Substitutions in an antibody Fv against a Photobacterium DUF1870 family protein

Target, the DUF1870 family protein from Photobacterium: MTNYELQALRKLLFLDVAEAAKEVGEVTTRTWQRWEDGSRKVPQDIANQMNDWCQLYSDMLDDKRMNNKDITYYKALDDYENATGKRNVVVWRLTQAIYSILLLERLRTNGLD

Starting Fv, numbered sequentially along each chain: VH: EVQLQESGAELVRPGTSVKMSCKAAGYNYIRLSIGWVKQRPGHGLEWIGDIFMMIDSTNYNEKFKGKATLTADTSSSTAYMQLSSLTSEDSALYYCARIEYNGGHKKFYWGQGTLVTVSA VL: DIVMTQSPASLSASVGETVTITCRASENIESYLTWYQQKQGKSPQLLVYNANKLAEGVPSRFSGSGSGTQFSLKINSLQPEDFGSYYCQHHYPSPLTFGTGTKLEIK

Structure prediction before any mutation:
Amino acid sequence: MTNYELQALRKLLFLDVAEAAKEVGEVTTRTWQRWEDGSRKVPQDIANQMNDWCQLYSDMLDDKRMNNKDITYYKALDDYENATGKRNVVVWRLTQAIYSILLLERLRTNGLD
Amino acid sequence: EVQLQESGAELVRPGTSVKMSCKAAGYNYIRLSIGWVKQRPGHGLEWIGDIFMMIDSTNYNEKFKGKATLTADTSSSTAYMQLSSLTSEDSALYYCARIEYNGGHKKFYWGQGTLVTVSA
Amino acid sequence: DIVMTQSPASLSASVGETVTITCRASENIESYLTWYQQKQGKSPQLLVYNANKLAEGVPSRFSGSGSGTQFSLKINSLQPEDFGSYYCQHHYPSPLTFGTGTKLEIK
């Protein structure tokens, strides 16, 4: 995994650098920044974890499309925790990302030609 | 490679509930999705529902809403199905299956099944 | 709900014969169709996904075809281990439904 791919996948998951560093990497924000700027090689275990999260993202999109289901957008982590009983930053951000792509698809169908 | 370990056979009385488990040994819990299927002689196979364990996202067959409740425990990689208000119609072999999504299609990898017998 | 109808309901054939099992969907399901084999007393096993793609480890004598509402599973040169029940399943749109099943008996 290249430093460019790591940054792209982090952004695809709606994670900021601090969130990714803490929740995925269990490292400092600075260490994660060094992986993304290429001054340190992306560790294989980090690459594997990011791939797993992105694969879950893809699986959830397929599931939502196949079942014609919406997903709830939670503006803040506290809103997500209050609704679900879970405090998980990566899962919360993933729900935002999934909502956003499904919203884009509805706009393409109903409001864009 | 996923190995599913379903809980053992259940002999239960009408009007009670039963909760069965499906443990996914050796699987990456982040992606884990578990489906449940009912099999009775003469009725074929019926999809009950499924759950994405990490996100706790469920789908139910409308026929099983109110009958089946799907839950998960990500720390143990275990999915659960509870059947409520049991009747003789609920006597069946219940499979859990890992669902693999690939290119917009689903593949089921089945466990060995849990036999539920509802007897007065 | 989409009704999945299989034909024939049962079939007897000799080792070495070629057989075809069909699955008809009541509505267009594109290629969202899977075939499973269930041997007596065993759980179902994946054979074919996306209508025509063989699962890993499945012998090449099995092949799937079709799209839309008409699908087929072909088994060339039947072997003794091929007897059992065969089920098609669609997975789009929801709810997922299974075919009525085909029991294959080897003479």

All structures and binding outcomes described here were computed, and none was measured.

1. The first design was VH R31S + VH I55R + VL S94K. VH R31 had formed a salt bridge with target D59, VH I55 had rested against target L56, M60 and L94, and VL S94 had hydrogen-bonded to target N67. Predicted affinity fell far below that of the start. The complex could not be modelled reliably, though placing arginine against a hydrophobic patch was a plausible cause.

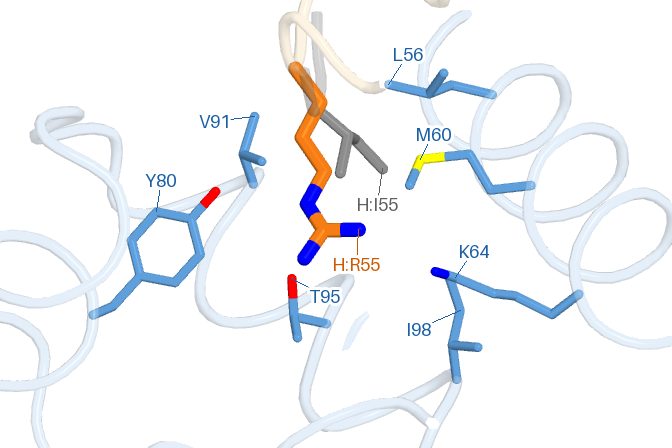
VH I55R near target L56, M60 and V91, with the old side chain gray, the new one orange and target residues blue. Dashes in these pictures mark polar contacts in a single prediction; a bond that most other predictions lack is treated as absent in the text.

2. VH R31Q + VH M53D + VH K106V replaced the arginine paired with target D59, a methionine grazing target K86 and a lysine lying against target M66. The design scored below the start. VH D53 gained a salt bridge to target K86, but VH Q31 kept only target Q55, and several hydrophobic contacts loosened. These losses probably outweighed the new ion pair.

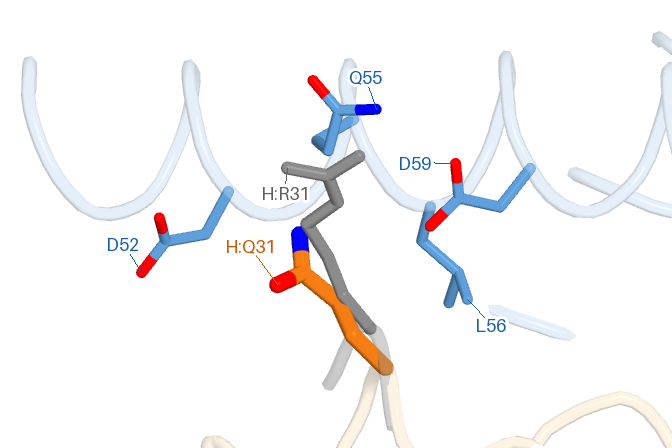
VH R31Q beside target Q55, L56 and D59.

3. In VH I30M + VH D56W + VH G104R, the original isoleucine had touched target D52, W53 and L56, the aspartate had paired with target K86, and the glycine backbone had bonded to target D62. The modelled interaction weakened. VH M30 missed target L56, while the other new residues exchanged polar bonds for simple packing. Any of these changes could have been responsible.

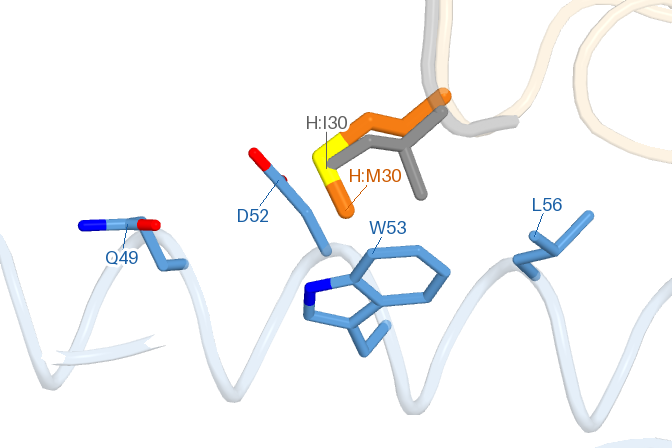
VH I30M beside target D52, W53 and L56.

4. VH I30V + VH F52L shortened that isoleucine and replaced a phenylalanine spanning target L56, D59, M60 and D63. Predicted affinity fell steeply. VH V30 retained its partners, whereas VH L52 reached only target L56 and M60, and VH Y101 lost its hydrogen bond to target D63. Poorer coverage of the target helix seemed the likelier cause, although neither substitution was tested alone.

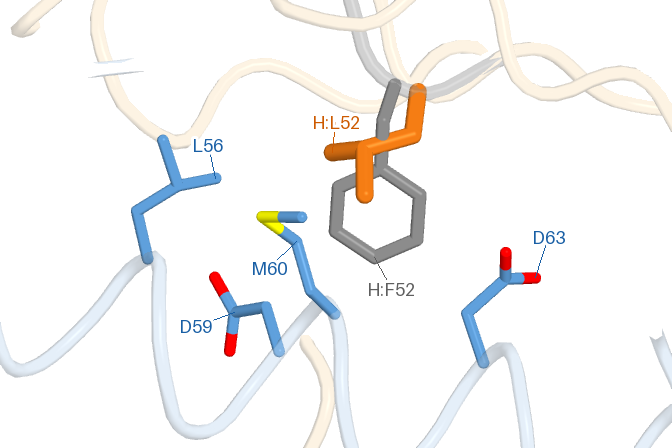
VH F52L against target L56, D59, M60 and D63.

5. VH I30F + VH S57D changed the isoleucine again, along with a serine that had touched target M60 and hydrogen-bonded to target K64. This pair scored below the start. VH F30 lost target L56, and VH D57 formed a salt bridge with target K64 but lay close to target D63. Repulsion between the carboxylates may have offset the bridge.

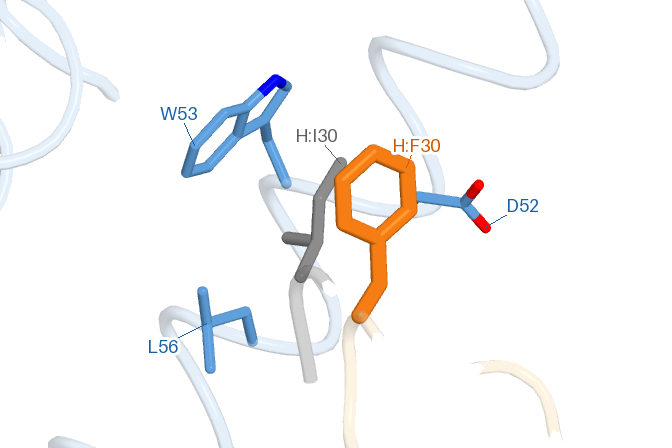
VH I30F beside target D52, W53 and L56.

6. VH F52V + VH Y101D replaced two rings lying over target D59 and D63, of which the tyrosine had also hydrogen-bonded to the latter. The modelled interaction became weaker. VH V52 reached only target M60, and VH D101 sat near target D63. Lost packing and an added negative charge facing an acidic surface probably both contributed.

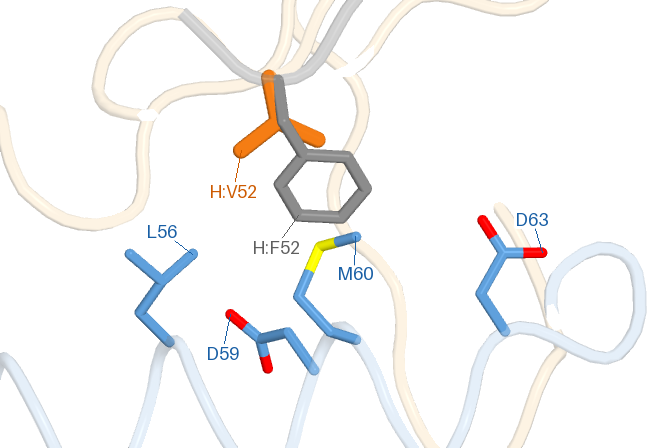
VH F52V against target L56, D59, M60 and D63.

7. Next came VH F52Y + VH S57G + VL Y92W. The phenylalanine and serine had shared target M60, and the tyrosine had leaned on target M66. Predicted affinity fell. The Fv shifted, with VH Y52 bonding to target D63 but leaving target D59, VH G57 making no lasting contact, and VL W92 meeting target K64. The new arrangement apparently did not repay the hydrogen bonds lost at VH N59 and VL S94.

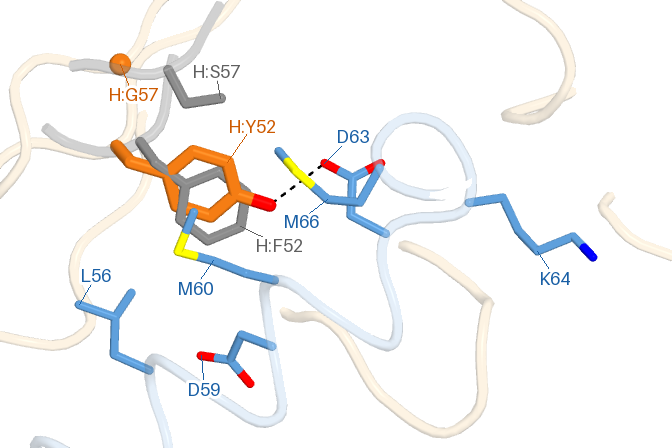
VH F52Y + VH S57G near target D59, M60, D63 and K64.

8. VH R31K + VH M54F altered the partner of target D59 and a methionine nestled among target W53, L56 and V91. The design scored far below the start. VH K31 paired with target D52 instead, and VH F54 lost target L56. A rigid ring may have fitted this patch less well than flexible methionine, but its effect could not be separated from that of the lysine.

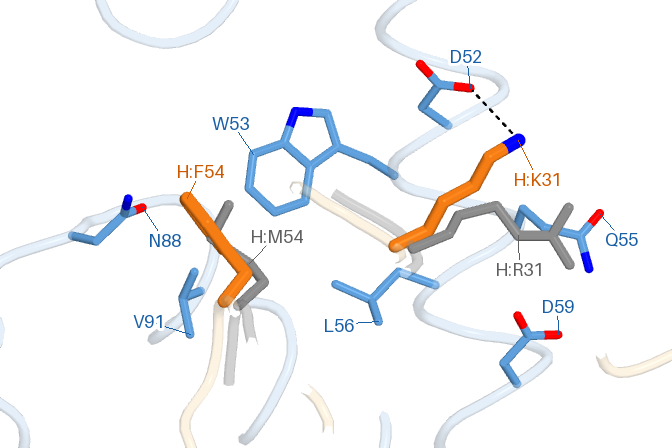
VH R31K + VH M54F among target D52, W53, L56, D59 and V91.

9. In VH H105Y + VL A55E + VL S94A, the histidine had only brushed target M66, the alanine had lacked a stable partner, and the serine had bonded to target N67. Predicted affinity was essentially unchanged, and the start remained the best design so far. The new residues made marginal contact at most, suggesting that the serine's hydrogen bond had been worth little.

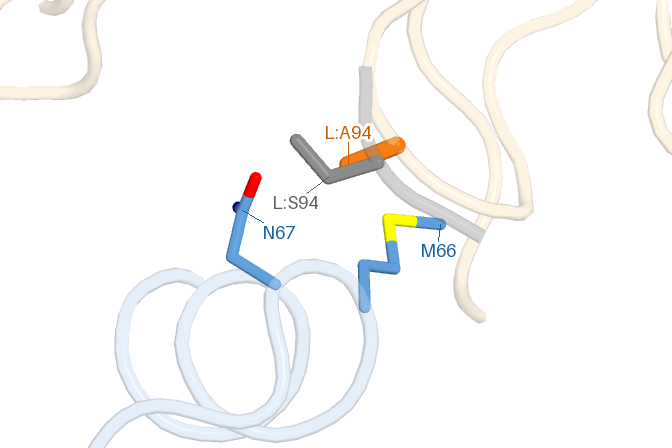
VL S94A beside target M66 and N67.

10. VH N28S + VL Y92G shortened an asparagine bonded to target D52 and removed the ring resting on target M66. Predicted affinity rose, and this became the best design so far. VH S28 preserved the hydrogen bond, VL P93 settled against target M66, and VL S94 made a backbone hydrogen bond with target N67. Glycine may have let CDR-L3 sit more comfortably, although VH S57 and VH Y101 lost hydrogen bonds.

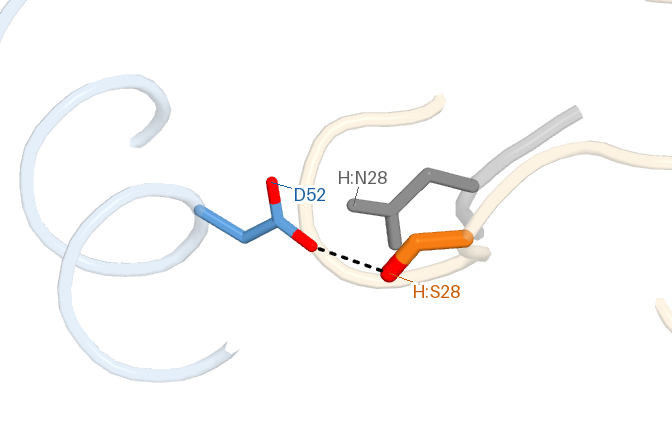
VH N28S beside target D52.

11. VH F52M + VH I55V + VL S94N was built on design 10. There the phenylalanine had spanned target L56, D59, M60 and D63, the isoleucine had touched target M60 and V91, and the serine had bonded to target N67. The modelled interaction strengthened, and all three substitutions were carried forward. VH M52 kept every partner except target L56, VH V55 kept both of its own, and VL N94 added packing against target N67. Unlike leucine, valine or tyrosine at VH 52, methionine still reached target D59, which may explain why it was accommodated.

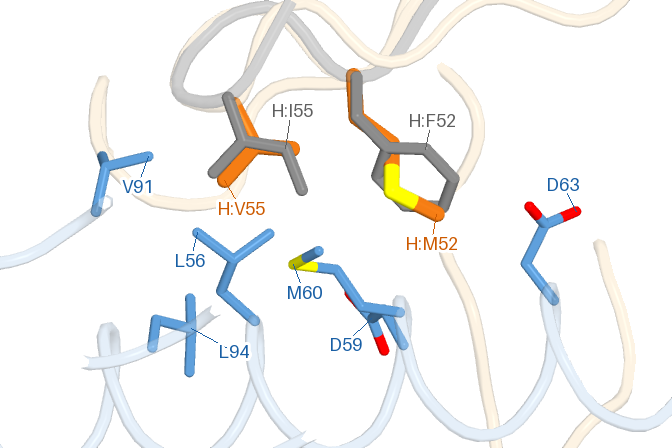
VH F52M + VH I55V near target L56, D59, M60, D63 and V91.

12. VH R31S + VH Y101I replaced the arginine bonded to target Q55 and D59 and a tyrosine that by then rested only on target D59. The design scored about level with design 11 and was not kept. VH S31 touched target Q55 and L56, while VH I101 covered target D59 and made a backbone hydrogen bond with target Q55. These contacts perhaps compensated for the missing salt bridge.

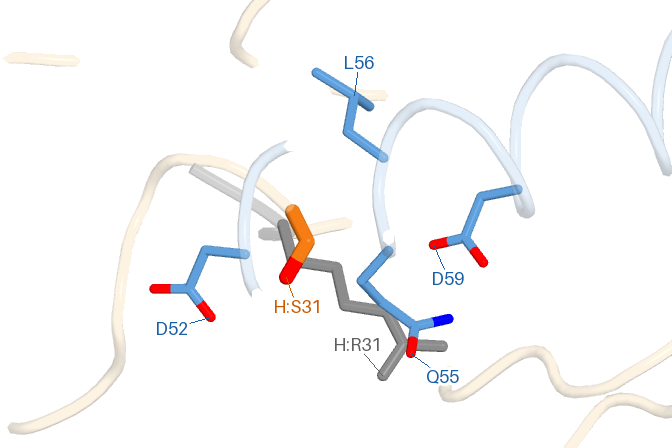
VH R31S beside target Q55, L56 and D59.

13. In VH I30L + VH Y101V + VL Y32L, the isoleucine had contacted target D52, W53 and L56, and the tyrosines had covered target D59 and M66, respectively. Predicted affinity fell relative to design 11. VH L30 lost target L56, as methionine and phenylalanine had there, and both tyrosine replacements scarcely reached their partners. Looser packing and the loss of nearby hydrogen bonds were the likely costs.

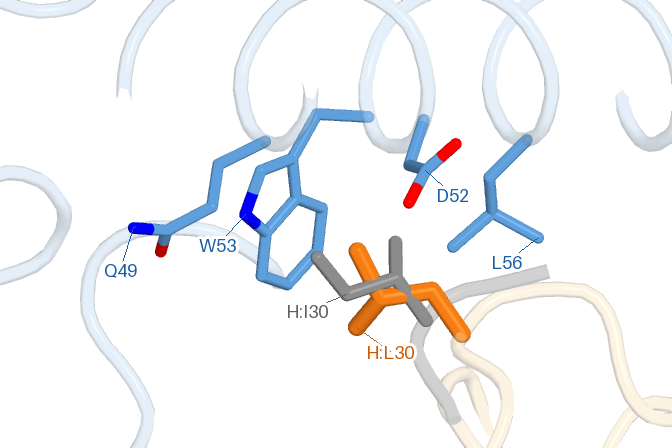
VH I30L beside target D52, W53 and L56.

14. VH V55L + VH D56Y + VL Y32A changed the valine against target M60 and V91, the aspartate against target K86 and the tyrosine against target M66. It scored below the best design so far. VH L55 traded target V91 for target L56, VH Y56 stayed on target K86, and VL A32 made no lasting contact. Removing the VL ring, or the negative charge beside the lysine, may have been costly.

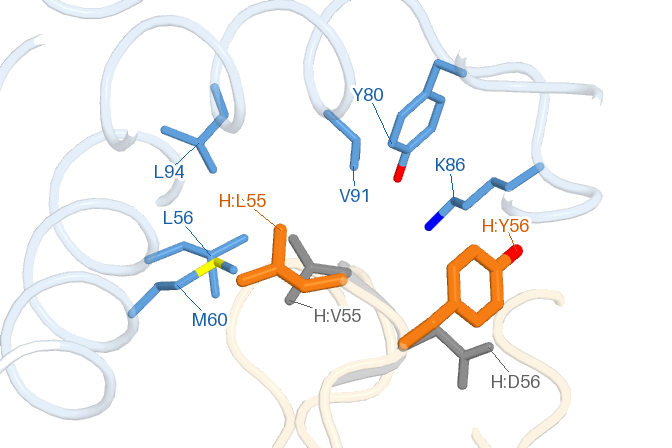
VH V55L + VH D56Y near target L56, M60, K86 and V91.

15. VH M52S + VH M54L + VL P93Q replaced both methionines, which together had covered target W53, L56, D59, M60, D63 and V91, and the proline on target M66. The modelled interaction became much weaker. No dependable placement of the Fv emerged, so the loss of central nonpolar surface remained only a plausible explanation.

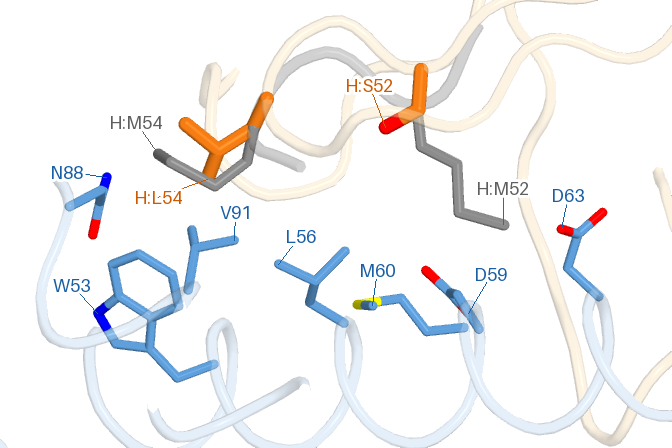
VH M52S + VH M54L near target W53, L56, D59, M60 and V91.

16. In VH S57I + VH N59W + VL P93W, the serine had merely skimmed the target, the asparagine had hydrogen-bonded to target D63 and K69, and the proline had touched target M66. The design scored above design 11 and replaced it. VH I57 and VH W59 both lay against target M66 and K69, with the tryptophan also covering target R65, and VL W93 met target K64. VH D50 paired with target R65, and VH Y101 regained its bond to target D63. Broad packing along the long target side chains probably helped, as may the new polar pairs.

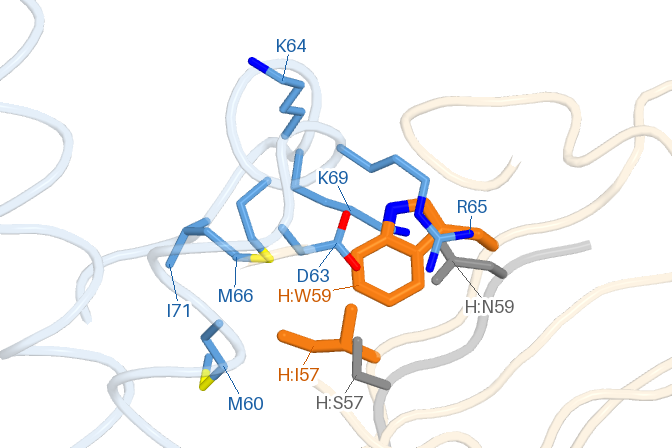
VH S57I + VH N59W near target D63, R65, M66 and K69.

17. VH Y101V + VL Y32N was made from design 16, where the VH tyrosine had engaged target D59 and D63 and the VL tyrosine had lain along target K64. Predicted affinity fell. Both smaller residues made only glancing contact, while VH M52 left target D59 and VL W93 left target K64. A new salt bridge between VL E30 and target K64 apparently could not replace the aromatic packing.

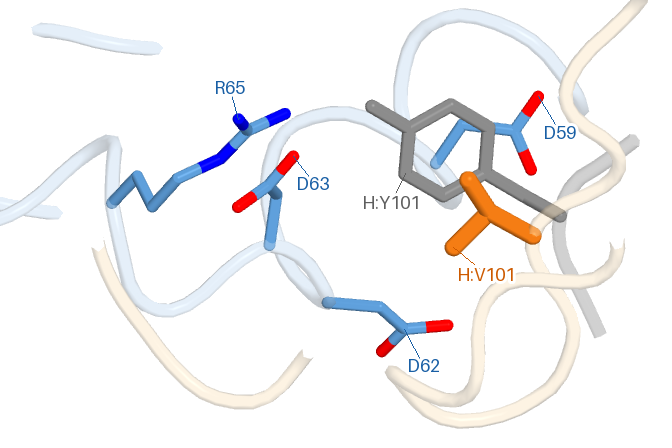
VH Y101V beside target D59, D62 and D63.

18. VH Y101F + VH K106A removed a hydroxyl and a positive charge that had both bonded to target D63, the lysine also lying near the like-charged target R65. The modelled interaction was weaker than in design 16. VH F101 kept only target D59, VH A106 had no stable partner, and VH M52 and VL W93 again lost contacts. Leaving target D63 without these partners probably cost more than any relief of repulsion gained.

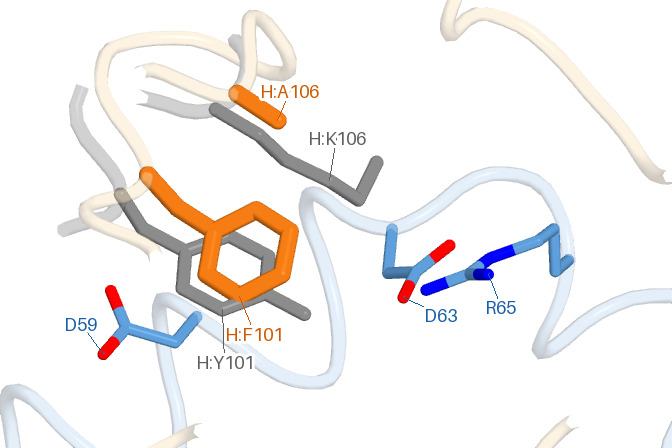
VH Y101F + VH K106A beside target D59, D63 and R65.

Design 16 was the best overall, with a confidently modelled interface and a predicted affinity far above that of the start. It carried VH N28S + VH F52M + VH I55V + VH S57I + VH N59W + VL Y92G + VL P93W + VL S94N.

Final Fv: VH: EVQLQESGAELVRPGTSVKMSCKAAGYSYIRLSIGWVKQRPGHGLEWIGDIMMMVDITWYNEKFKGKATLTADTSSSTAYMQLSSLTSEDSALYYCARIEYNGGHKKFYWGQGTLVTVSA VL: DIVMTQSPASLSASVGETVTITCRASENIESYLTWYQQKQGKSPQLLVYNANKLAEGVPSRFSGSGSGTQFSLKINSLQPEDFGSYYCQHHGWNPLTFGTGTKLEIK

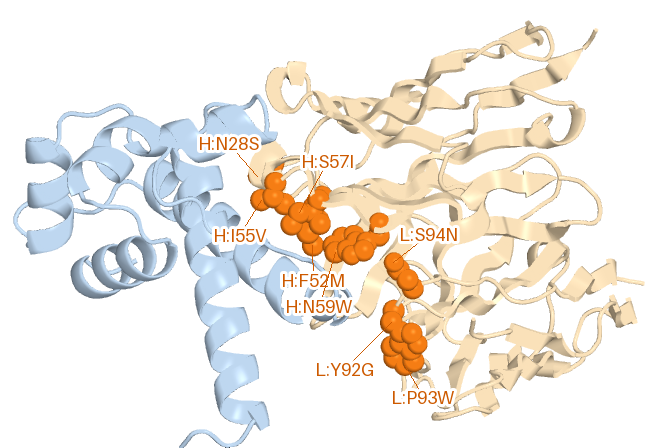
The final complex, with the target pale blue, the Fv pale orange and side chains differing from the start as orange spheres.

Because substitutions always came in groups, preferences at single positions remained inferences. Over the hydrophobic patch of target W53, L56, M60 and V91, the predictions favored isoleucine at VH 30, flexible methionines at VH 52 and 54, and a compact aliphatic residue at VH 55. Along the acidic helix they favored hydrogen-bond donors and positive charges: VH S28 for target D52, VH Y101 and VH K106 for target D63, and VH R31, which was replaceable in one context, for target D59. Around target K64, R65, M66 and K69 they favored bulky side chains at VH 57, VH 59, VL 32 and VL 93, with VH D50 supplying a countercharge.

The predictions disfavored designs that put a charge into the hydrophobic patch, added carboxylates beside target D63, shrank VL Y32, or broke the contact of VH 30 with target L56 or of VH 52 with target D59.